# A helical minibinder against a Eubacteriales HAD family hydrolase

The starting design is an 88-residue minibinder that lays two helices against its target, a HAD family hydrolase from Eubacteriales. Every structure here is computed, and every binding outcome is inferred from those structures rather than measured.

Target sequence: MTEQNNTKTQGILFDLDGTLWDSSVQVVEAFNIVLAQQPDINRQITLQDMQSWMGLQMDEIGRRLLGGYDVDDARIREIMRACETYEIEYLLQHGGCPYPGVREVLEELSRKYFLAIVSNCQKGYIEAFLDYYQLNEYISDKESFGGTGLPKGENIRLVCERNHLERAVYLGDIEGDYRSACMAGIPFIHAAYGFGTISDPVPAIHSLRELPEAAAEVLDSIRA

Starting binder sequence: GESRLEREIRRIRKELAVAIREYDEALFLLKAQKRKNEAVGTENASSAAKMLLLAYYLAMEAASMKVWHIEERLHRVRKALERERAAQ

Backbone model:
């Protein structure tokens, strides 16, 4: 074999939003298209609205968005589900804002490492990203909260276990990503170009092009 | 000694470097405005501050798409060079 089988047993697992791309503008636009079609409301979301609601559950977002209207909870849930469904369609048609270097870095790393995406997104969201940018060939596995119902740390562990990874590193941009990597028992690299900061000292990259060196430092110092 | 495809890659990398600097500037302005709006509380940010944040986001989106298109062109030429070298 082959193989440089250690390449197949060492993984780099990625968050998506804030790490490989920023989809915020496109998600706001998708929501606003659906909202404009609803005859019983006349509200539009700003980017600042969406940013202030990040991290809230969809039912709470729906109440904040629609609570001043004469609509019941079932109608709120109906509108919010339509927004989520159209979000996937919209991203498949329009994409988002990939960070510089995404294709070249994934192509390079996929030659040496097992690459996977693990995200708290709905089912179909990771696929929209990979399909729009034609990046499927570089990504060997993917998992989402929408796929399993599990917290991100458990999904990281699940991906590592089902692919028999001996070592892995998680790349993410916010404190929750770091805590999820800790829960899964793997090291973390901070995508400092993303949305957030990390409370503890961790390795950081300031562009995706820095990832090959940073990942090698983490993974190549640990051998089976 | 550079081949035609190697010269094209060098030209594209120069174009890419410019586009990435424009992206980095757009990202810097976006992050600075976001911190400014957060410092006064999101509900307290003025209409002008909210509009400026949106403008910086749209500029960053435009810069990102420009970088992406240049990177895809670079990818195609790099693949062409790889095919040329494998055929020799």
């Amino acid at each position: 074999m082959t193989e440089q089988n250690n390449t197949k047993t060492q993984g780099i697992l990625f968050d998506l939003d804030g790490t490989l791309w920023d989809s915020s503008v496109q998600v706001v636009e998708a929501f606003n298209i659906v909202l404009a079609q609803q005859p019983d409301i006349n509200r539009q979301i700003t980017l600042q609205d969406m940013q202030s609601w990040m991290g809230l559950q969809m039912d709470e977002i729906g109440r904040r968005l629609l609570g001043g209207y004469d609509v019941d909870d079932a109608r709120i849930r109906e509108i919010m589900r339509a927004c989520e469904t159209y979000e996937i369609e919209y991203l498949l048609q329009h994409g988002g804002c990939p960070y510089p270097g995404v294709r070249e870095v994934l192509e390079e790393l996929s030659r040496k490492y097992f690459l996977a995406i693990v995200s708290n997104c709905q089912k179909g969201y990771i696929e929209a990203f990979l399909d729009y940018y034609q990046l499927n060939e570089y990504i060997s596995d993917k998992e989402s909260f929408g796929g399993t119902g599990l917290p991100k740390g458990e999904n990281i562990r699940l991906v590592c276990e089902r692919n028999h990874l001996e070592r892995a590193v998680y790349l993410g941009d916010i404190e929750g990503d770091y805590r999820s990597a800790c829960m899964a028992g793997i090291p973390f690299i901070h995508a400092a170009y993303g949305f957030g900061t990390i409370s503890d000292p961790v390795p950081a990259i300031h562009s995706l092009r820095e990832l090959p060196e940073a990942a090698a430092e983490v993974l190549d110092s640990i051998r089976a | 000694g550079e081949s035609r495809l190697e010269r094209e890659i060098r030209r594209i990398r120069k174009e890419l470097a410019v586009a990435i600097r424009e992206y980095d500037e757009a990202l810097f302005l976006l992050k600075a405005q976001k911190r400014k709006n957060e410092a006064v509380g999101t509900e307290n940010a003025s209409s002008a501050a909210k509009m400026l944040l949106l403008a910086y986001y749209l500029a960053m989106e435009a810069a990102s798409m420009k970088v992406w298109h240049i990177e895809e062109r670079l990818h195609r030429v790099r693949k062409a060079l790889e095919r040329e070298r494998a055929a020799q």

Helix 2 makes most of the contacts. Its Tyr57 lies against target Asp22, Leu47 and Gln51, its middle follows the target loop from Cys97 to Gly101, and its end forms salt bridges with target Arg103 and Glu107. From helix 1, Tyr23 rests on target Pro100, and Lys31 hydrogen-bonds to the backbone of target Ala192 and Tyr193.

Each mutant is built from the current lead, initially this design, and compared with it. Residues belong to the binder unless marked as the target's.

## The edges of the interface

Adding K50Q/R78S to the binder should leave binding about the same. Both changes are in helix 2, where Lys50 lies against target Gln48, and Arg78 pairs with target Glu107 while sitting near the like-charged target Arg111. Neither replacement keeps a steady contact, suggesting that these interactions contribute little overall. The starting design remains the lead.

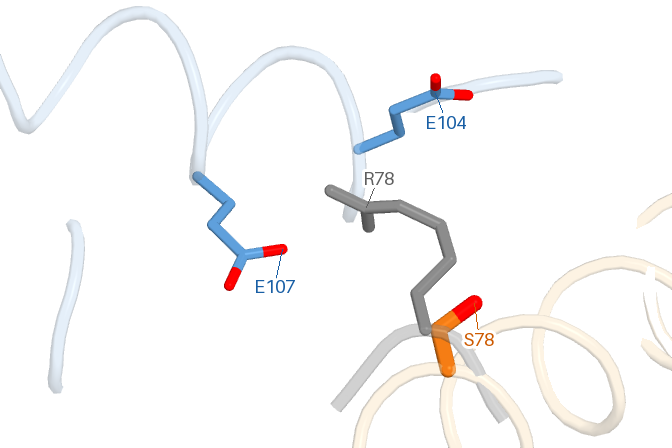
R78S near target Glu104 and Glu107, with the old side chain gray, the new one orange and target residues blue. The close-ups each come from a single predicted structure, whose polar contacts are dashed; a bond that most other predictions lack is treated as absent in the text.

For this binder, A45E/E72R is predicted to hinder binding severely. Loop position 45 has no steady target contact before or after. In helix 2, Glu72 packs against target Arg103 and forms a salt bridge with it, and Arg72 does neither. Placing a positive charge opposite an arginine is the likelier cause, although the changes are not tested separately.

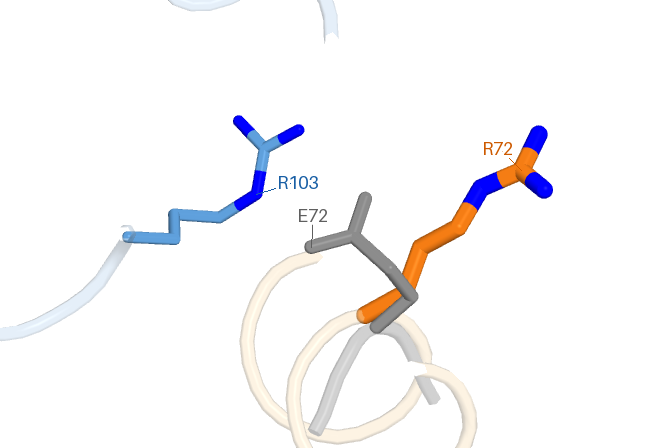
E72R beside target Arg103.

The Y23I/K34H mutant is expected to bind the target much worse. In helix 1, Tyr23 covers target Pro100, while Lys34 only grazes target Phe195. Aromatic rings stack well on proline, so isoleucine may be a poor substitute, but the mutant has no reliable modelled placement from which to judge.

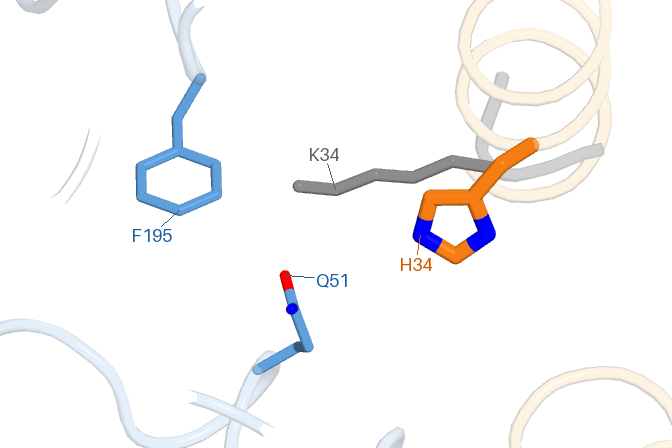
K34H near target Gln51 and Phe195, overlaid on the earlier design's pose.

## Helix 2 and the neighboring face of helix 1

The predicted affinity of the Y57D/H75W mutant is higher than that of the current lead. Asp57 keeps the tyrosine's packing on target Leu47 and hydrogen bond to target Gln51, but gives up its contacts with target Asp22. Trp75, like the histidine, lies against target Arg103, and its larger ring may suit the flat, charged guanidinium group better. Elsewhere, Leu53 reaches target Gln48 and Ser64 loses its hydrogen bond to the backbone of target Pro98. Neither change can be credited alone, and both are carried forward.

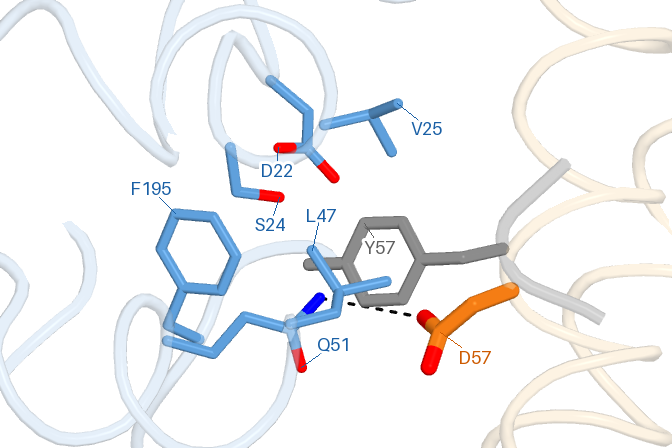
Y57D among target Asp22, Leu47 and Gln51.

Carrying D57Y/E71L/W75Y, the binder is predicted to interact far more weakly than the current lead, and it finds no dependable position on the target. In the lead, Glu71 of helix 2 packs against target Pro100, hydrogen-bonds to the backbone of target Gly101 and pairs with target Arg209. Leucine can make neither polar interaction. That is a plausible cause, though restoring Tyr57 and shrinking the ring at position 75 may also contribute.

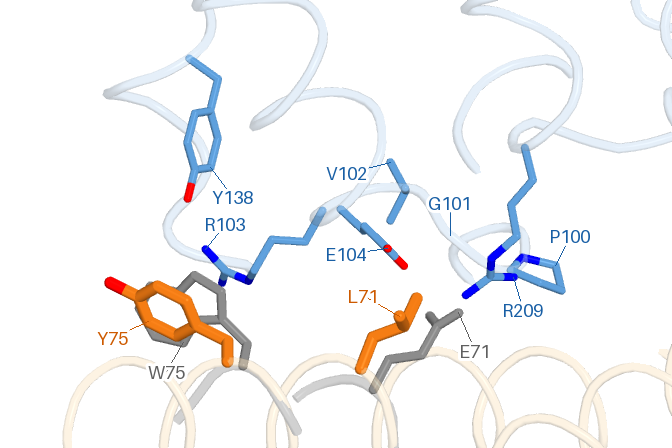
E71L/W75Y near target Pro100, Gly101, Arg103 and Arg209, overlaid on the earlier design's pose.

L27W/S64E/W75K is predicted to be strongly unfavorable for binding. In the lead, Leu27 of helix 1 brushes target Tyr193, Ser64 sits against target Cys97, and Trp75 covers target Arg103. The mutant cannot be placed with confidence. Crowding by the larger residues at 27 and 64, or repulsion between Lys75 and target Arg103, could be responsible.

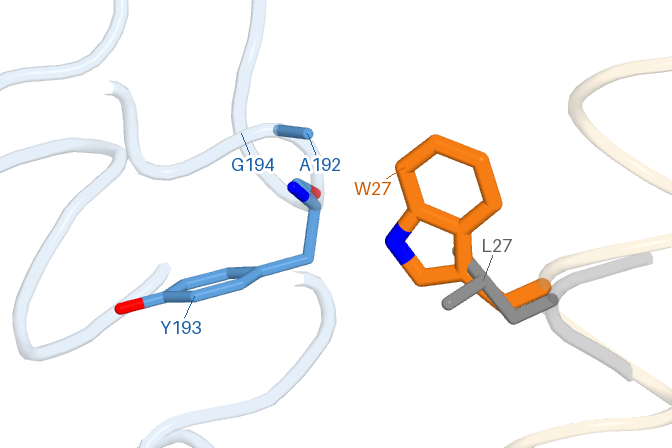
L27W near target Ala192, Tyr193 and Gly194, overlaid on the earlier design's pose.

Adding L27I/E71Q should make binding much weaker. Both changes are chemically modest, yet no reliable complex emerges. Gln71 keeps the shape of glutamate but lacks the charge that pairs with target Arg209, which may matter more than altering the light contact between position 27 and target Tyr193.

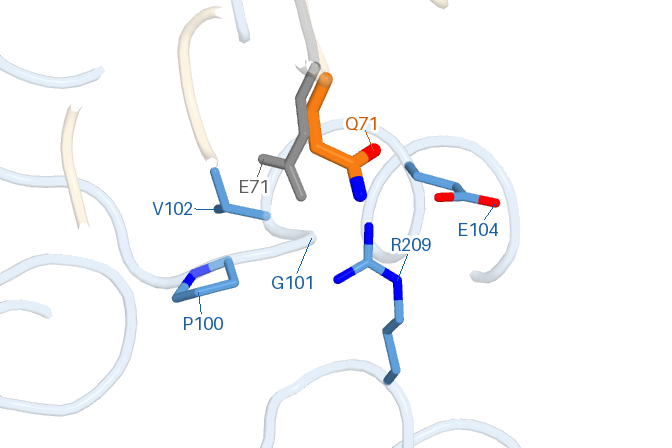
E71Q near target Pro100, Gly101 and Arg209, overlaid on the earlier design's pose.

For this binder, K31H/W75F/R78D is roughly binding-neutral in the model. His31 still packs against target Tyr193 but lacks the lysine's hydrogen bond to the backbone of target Ala192, while Ser64 regains its bond to target Pro98. Phe75 stays on target Arg103, suggesting that another aromatic ring can serve there. Arg78 only skims target Glu104, and Asp78 has no steady partner. The lead is unchanged.

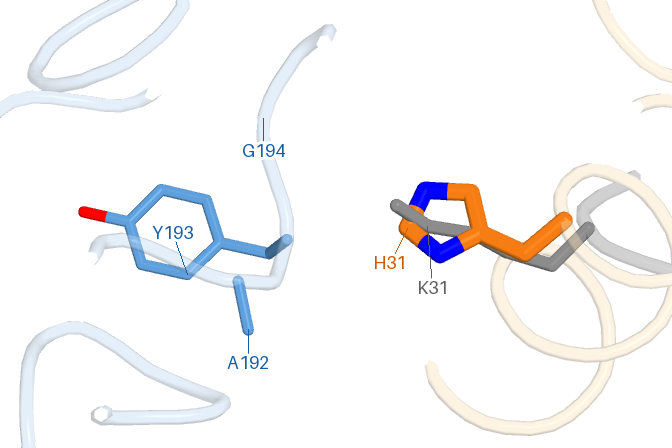
K31H beside target Ala192, Tyr193 and Gly194.

## The Asp22 patch and the surrounding target loops

The E61R/M65F mutant is expected to bind about as well as the current lead. In mid-helix 2, Arg61 still lies against target Val25 and Cys97, and it trades a hydrogen bond to target Gln26 for one to target Ser24 and a salt bridge with target Asp22. Phe65 extends the methionine's contact with target Cys97 to Gly96. Arg13, Ile20 and Ser64 also gain contacts, but Leu53 and Asp57 lose their packing on target Gln48 and Leu47, respectively. Gains and losses may cancel, and neither change is kept.

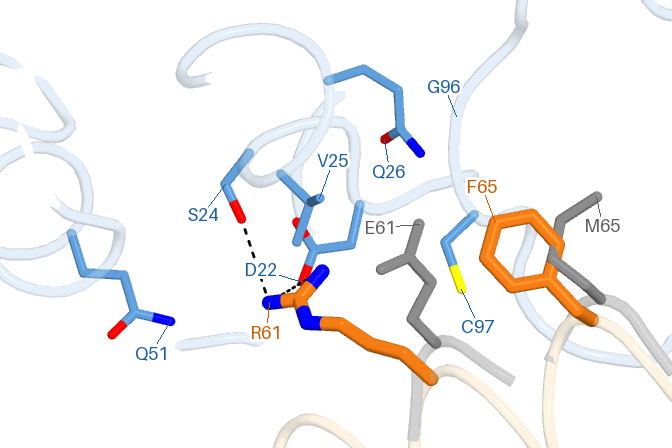
E61R/M65F among target Asp22, Ser24, Val25, Gly96 and Cys97.

Compared with the current lead, the K14A/L30W/E61Q mutant has a higher predicted affinity. Position 14 has no steady target contact either way. Trp30 reaches out from helix 1 to touch target Gln51, Tyr193 and Gly194 lightly, where leucine has no stable partner. Gln61 keeps the packing on target Val25 and Cys97 and shifts its hydrogen bond from target Gln26 to Asp22, an acid that plausibly suits an amide better than another carboxylate. Lys34 also gains a bond to the backbone of target Phe195, although Asp57 now sits near the like-charged target Asp22. The three changes enter the lead together, their separate effects unknown.

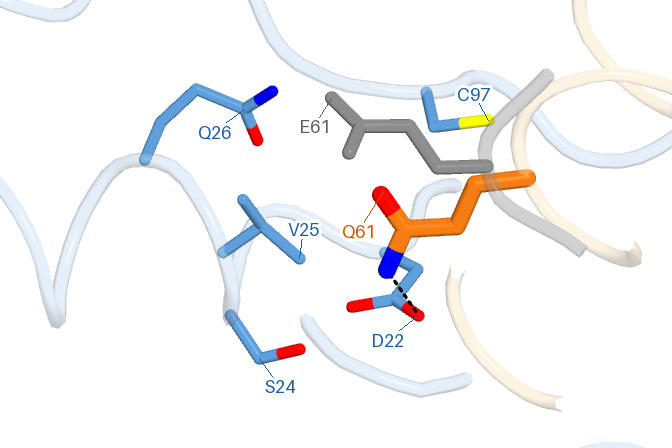
E61Q among target Asp22, Val25, Gln26 and Cys97.

Carrying L27Q/E71K, the binder forms a far weaker predicted interaction than the current lead and lacks a credible placement. Gln27 puts a polar group where leucine now packs against target Tyr193. Lys71 reverses the charge near target Arg209 and cannot accept a hydrogen bond from the backbone of target Gly101. Either could be costly.

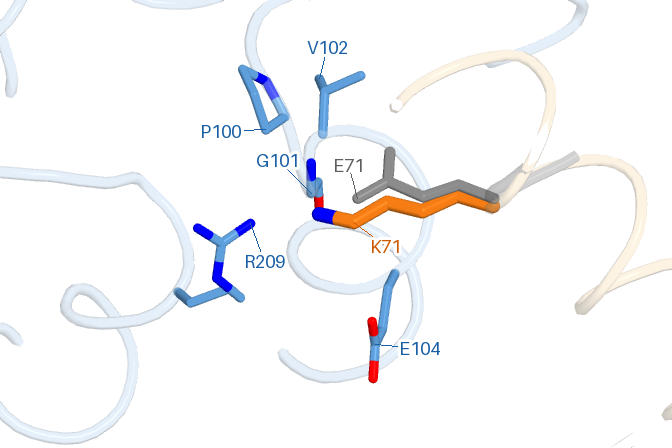
E71K near target Pro100, Gly101 and Arg209, overlaid on the earlier design's pose.

K50L/M60E/V67T, all in helix 2, is computed to be about neutral for binding. Leu50 grazes target Gln48 as lysine does, and Thr67, similar in shape to valine, stays on target Pro100. Glu60 replaces a faint contact with target Asp22 by a nearby like charge. Any repulsion appears small or offset, perhaps by a new bond from Lys31 to the backbone of target Gly194. The lead stands.

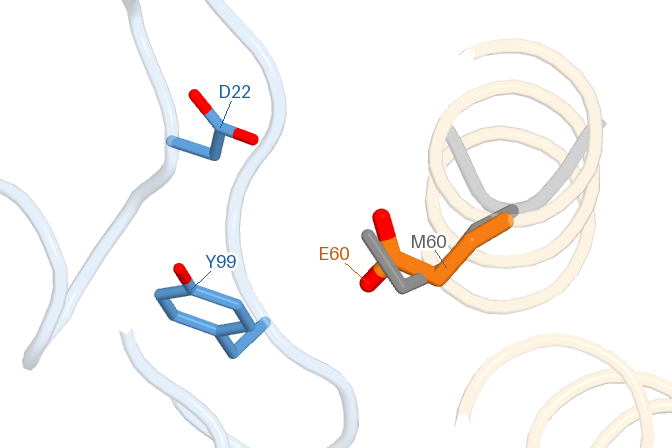
M60E near target Asp22 and Tyr99.

Adding K34Y/L58M/E71Q should weaken binding greatly. Tyr34 exchanges the backbone bond to target Phe195 for packing against target Gln48 and Gln51, though Arg35 picks up that backbone. In helix 2, Met58 loses the leucine's contact with target Val25, and Leu54 leaves target Leu47. Gln71 still bonds to target Gly101 but no longer packs against target Pro100. The large drop in both E71Q mutants suggests that an amide cannot replace this glutamate, though neither isolates it.

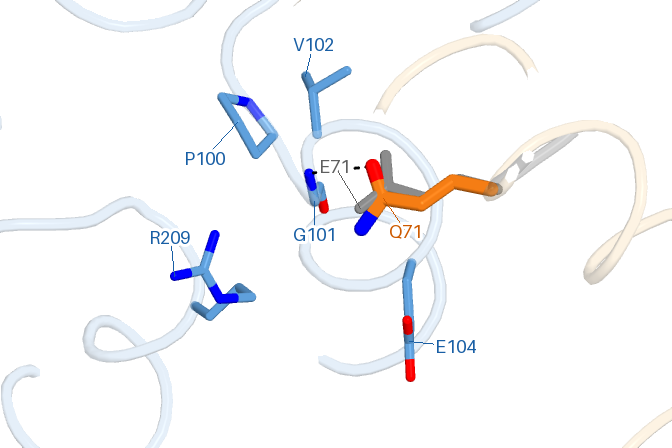
E71Q beside target Pro100, Gly101 and Arg209.

For this binder, T42A/M60R is predicted to help binding. Ala42, in the loop, gives up the threonine's contact with target Gln48. Arg60 turns the methionine's glancing contact with target Asp22 into a salt bridge, and it may also temper the neighboring Asp57. Lys31 adds contacts with target Tyr193 and Gly194, and Met65 with target Pro98, while Gln61 leaves target Val25. The salt bridge is the most direct explanation, though unproven, and this mutant becomes the lead.

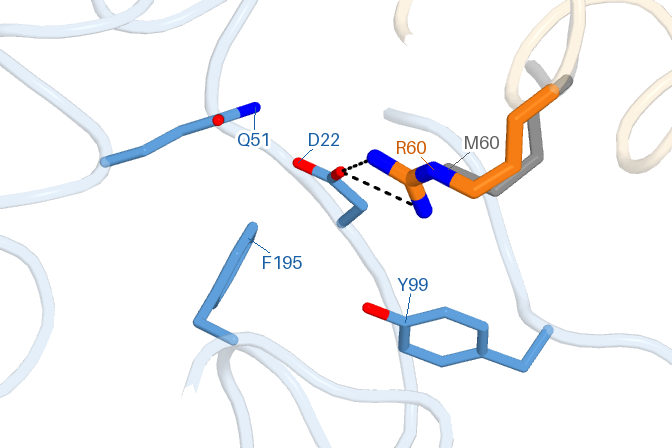
M60R among target Asp22, Gln51, Tyr99 and Phe195.

The Q61I/S64Y mutant is expected to bind the target worse. Ile61 packs against target Cys97 as glutamine does. Tyr64 spreads over target Asp22, Tyr99 and Pro100 but loses the serine's hydrogen bond to the backbone of target Pro98. The added surface apparently does not make up for removing polar groups so close to the target.

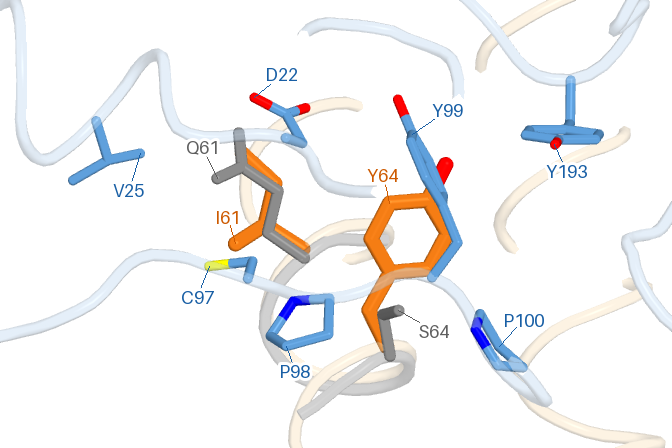
Q61I/S64Y among target Asp22, Cys97, Pro98, Tyr99 and Pro100.

The modelled affinity of the L27F/K34H/M65A mutant is lower than that of the current lead. Phe27 keeps the contact with target Tyr193, but Lys31 loses it. His34 bonds to target Gln51 instead of the backbone of target Phe195, and Ala65 is too short to cover target Cys97 and Pro98. New contacts from Trp30, Asn37 and Ala42 to target Gln51 or Gln48 seem not to repay these losses.

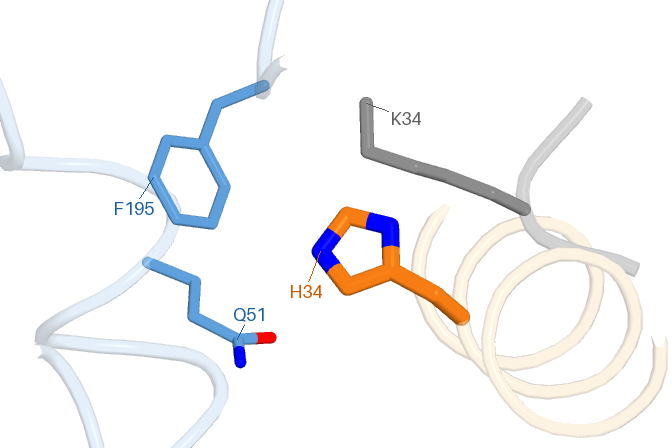
K34H beside target Gln51 and Phe195.

Carrying S64L/M65I/E71H, the binder is predicted to interact much more weakly than the current lead. Leu64 leaves target Pro98 for Tyr193, and Ile65 has no steady contact. His71 abandons target Pro100, Gly101 and Arg209 for Ser207 and Glu210. Gln61 and Glu72 also lose their packing on target Cys97 and Arg103, respectively, suggesting that helix 2 has slid out of place.

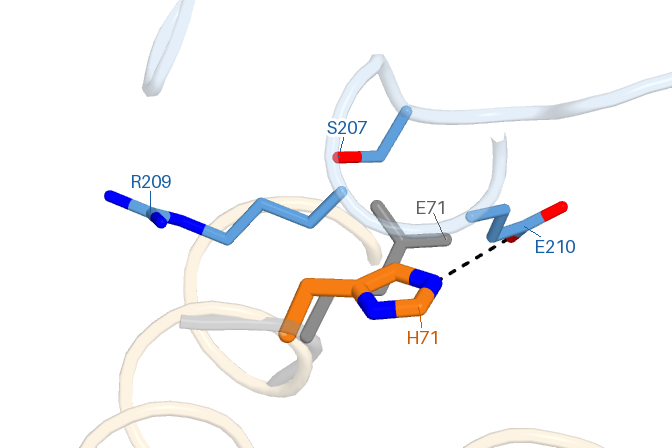
E71H near target Ser207, Arg209 and Glu210, with the old binder overlaid on the new pose.

## The whole interface

The best design is the T42A/M60R mutant, which differs from the start by K14A/L30W/T42A/Y57D/M60R/E61Q/H75W. Its interface is modelled with confidence, and it is predicted to bind far better than the starting design.

Final binder sequence: GESRLEREIRRIRAELAVAIREYDEALFLWKAQKRKNEAVGAENASSAAKMLLLAYDLARQAASMKVWHIEERLWRVRKALERERAAQ

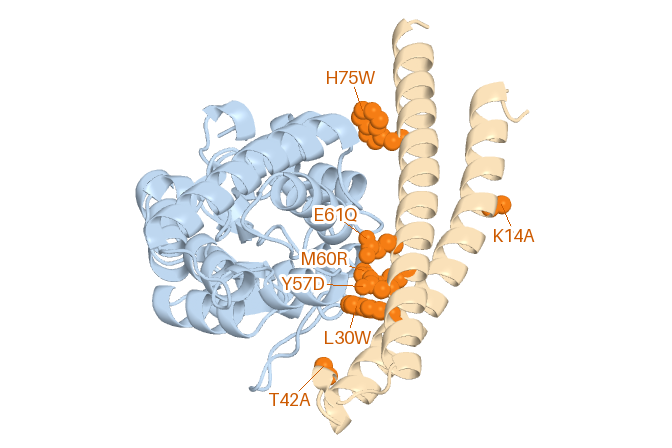
The final complex, with the target pale blue, the binder pale orange and side chains that differ from the start as orange spheres.

Because the changes come in groups, preferences at single positions are inferences. The predictions most consistently favor glutamate at 71, facing target Pro100, Gly101 and Arg209, since every mutant lacking it fares far worse. At target Arg103, they favor an acid at 72 and an aromatic ring, tryptophan or phenylalanine, at 75. Along target Cys97 to Pro100, the favored set is a small hydrogen-bonding Ser64, a large hydrophobic residue at 65 and Tyr23, with Trp68 present throughout but never varied.

Near target Asp22, the predictions favor Arg60 and Gln61, and they accommodate Asp57 despite its charge. Along target Ala192 to Phe195, they favor Leu27 and Trp30 for packing and Lys34 for backbone hydrogen bonding, with lysine or histidine at 31. Positions 50 and 78 appear permissive. The changes to avoid, on these predictions, are replacing Glu71, placing positive charges opposite target Arg103, enlarging Ser64, and trading contacts with the target's loops for ones with its Gln48 and Gln51.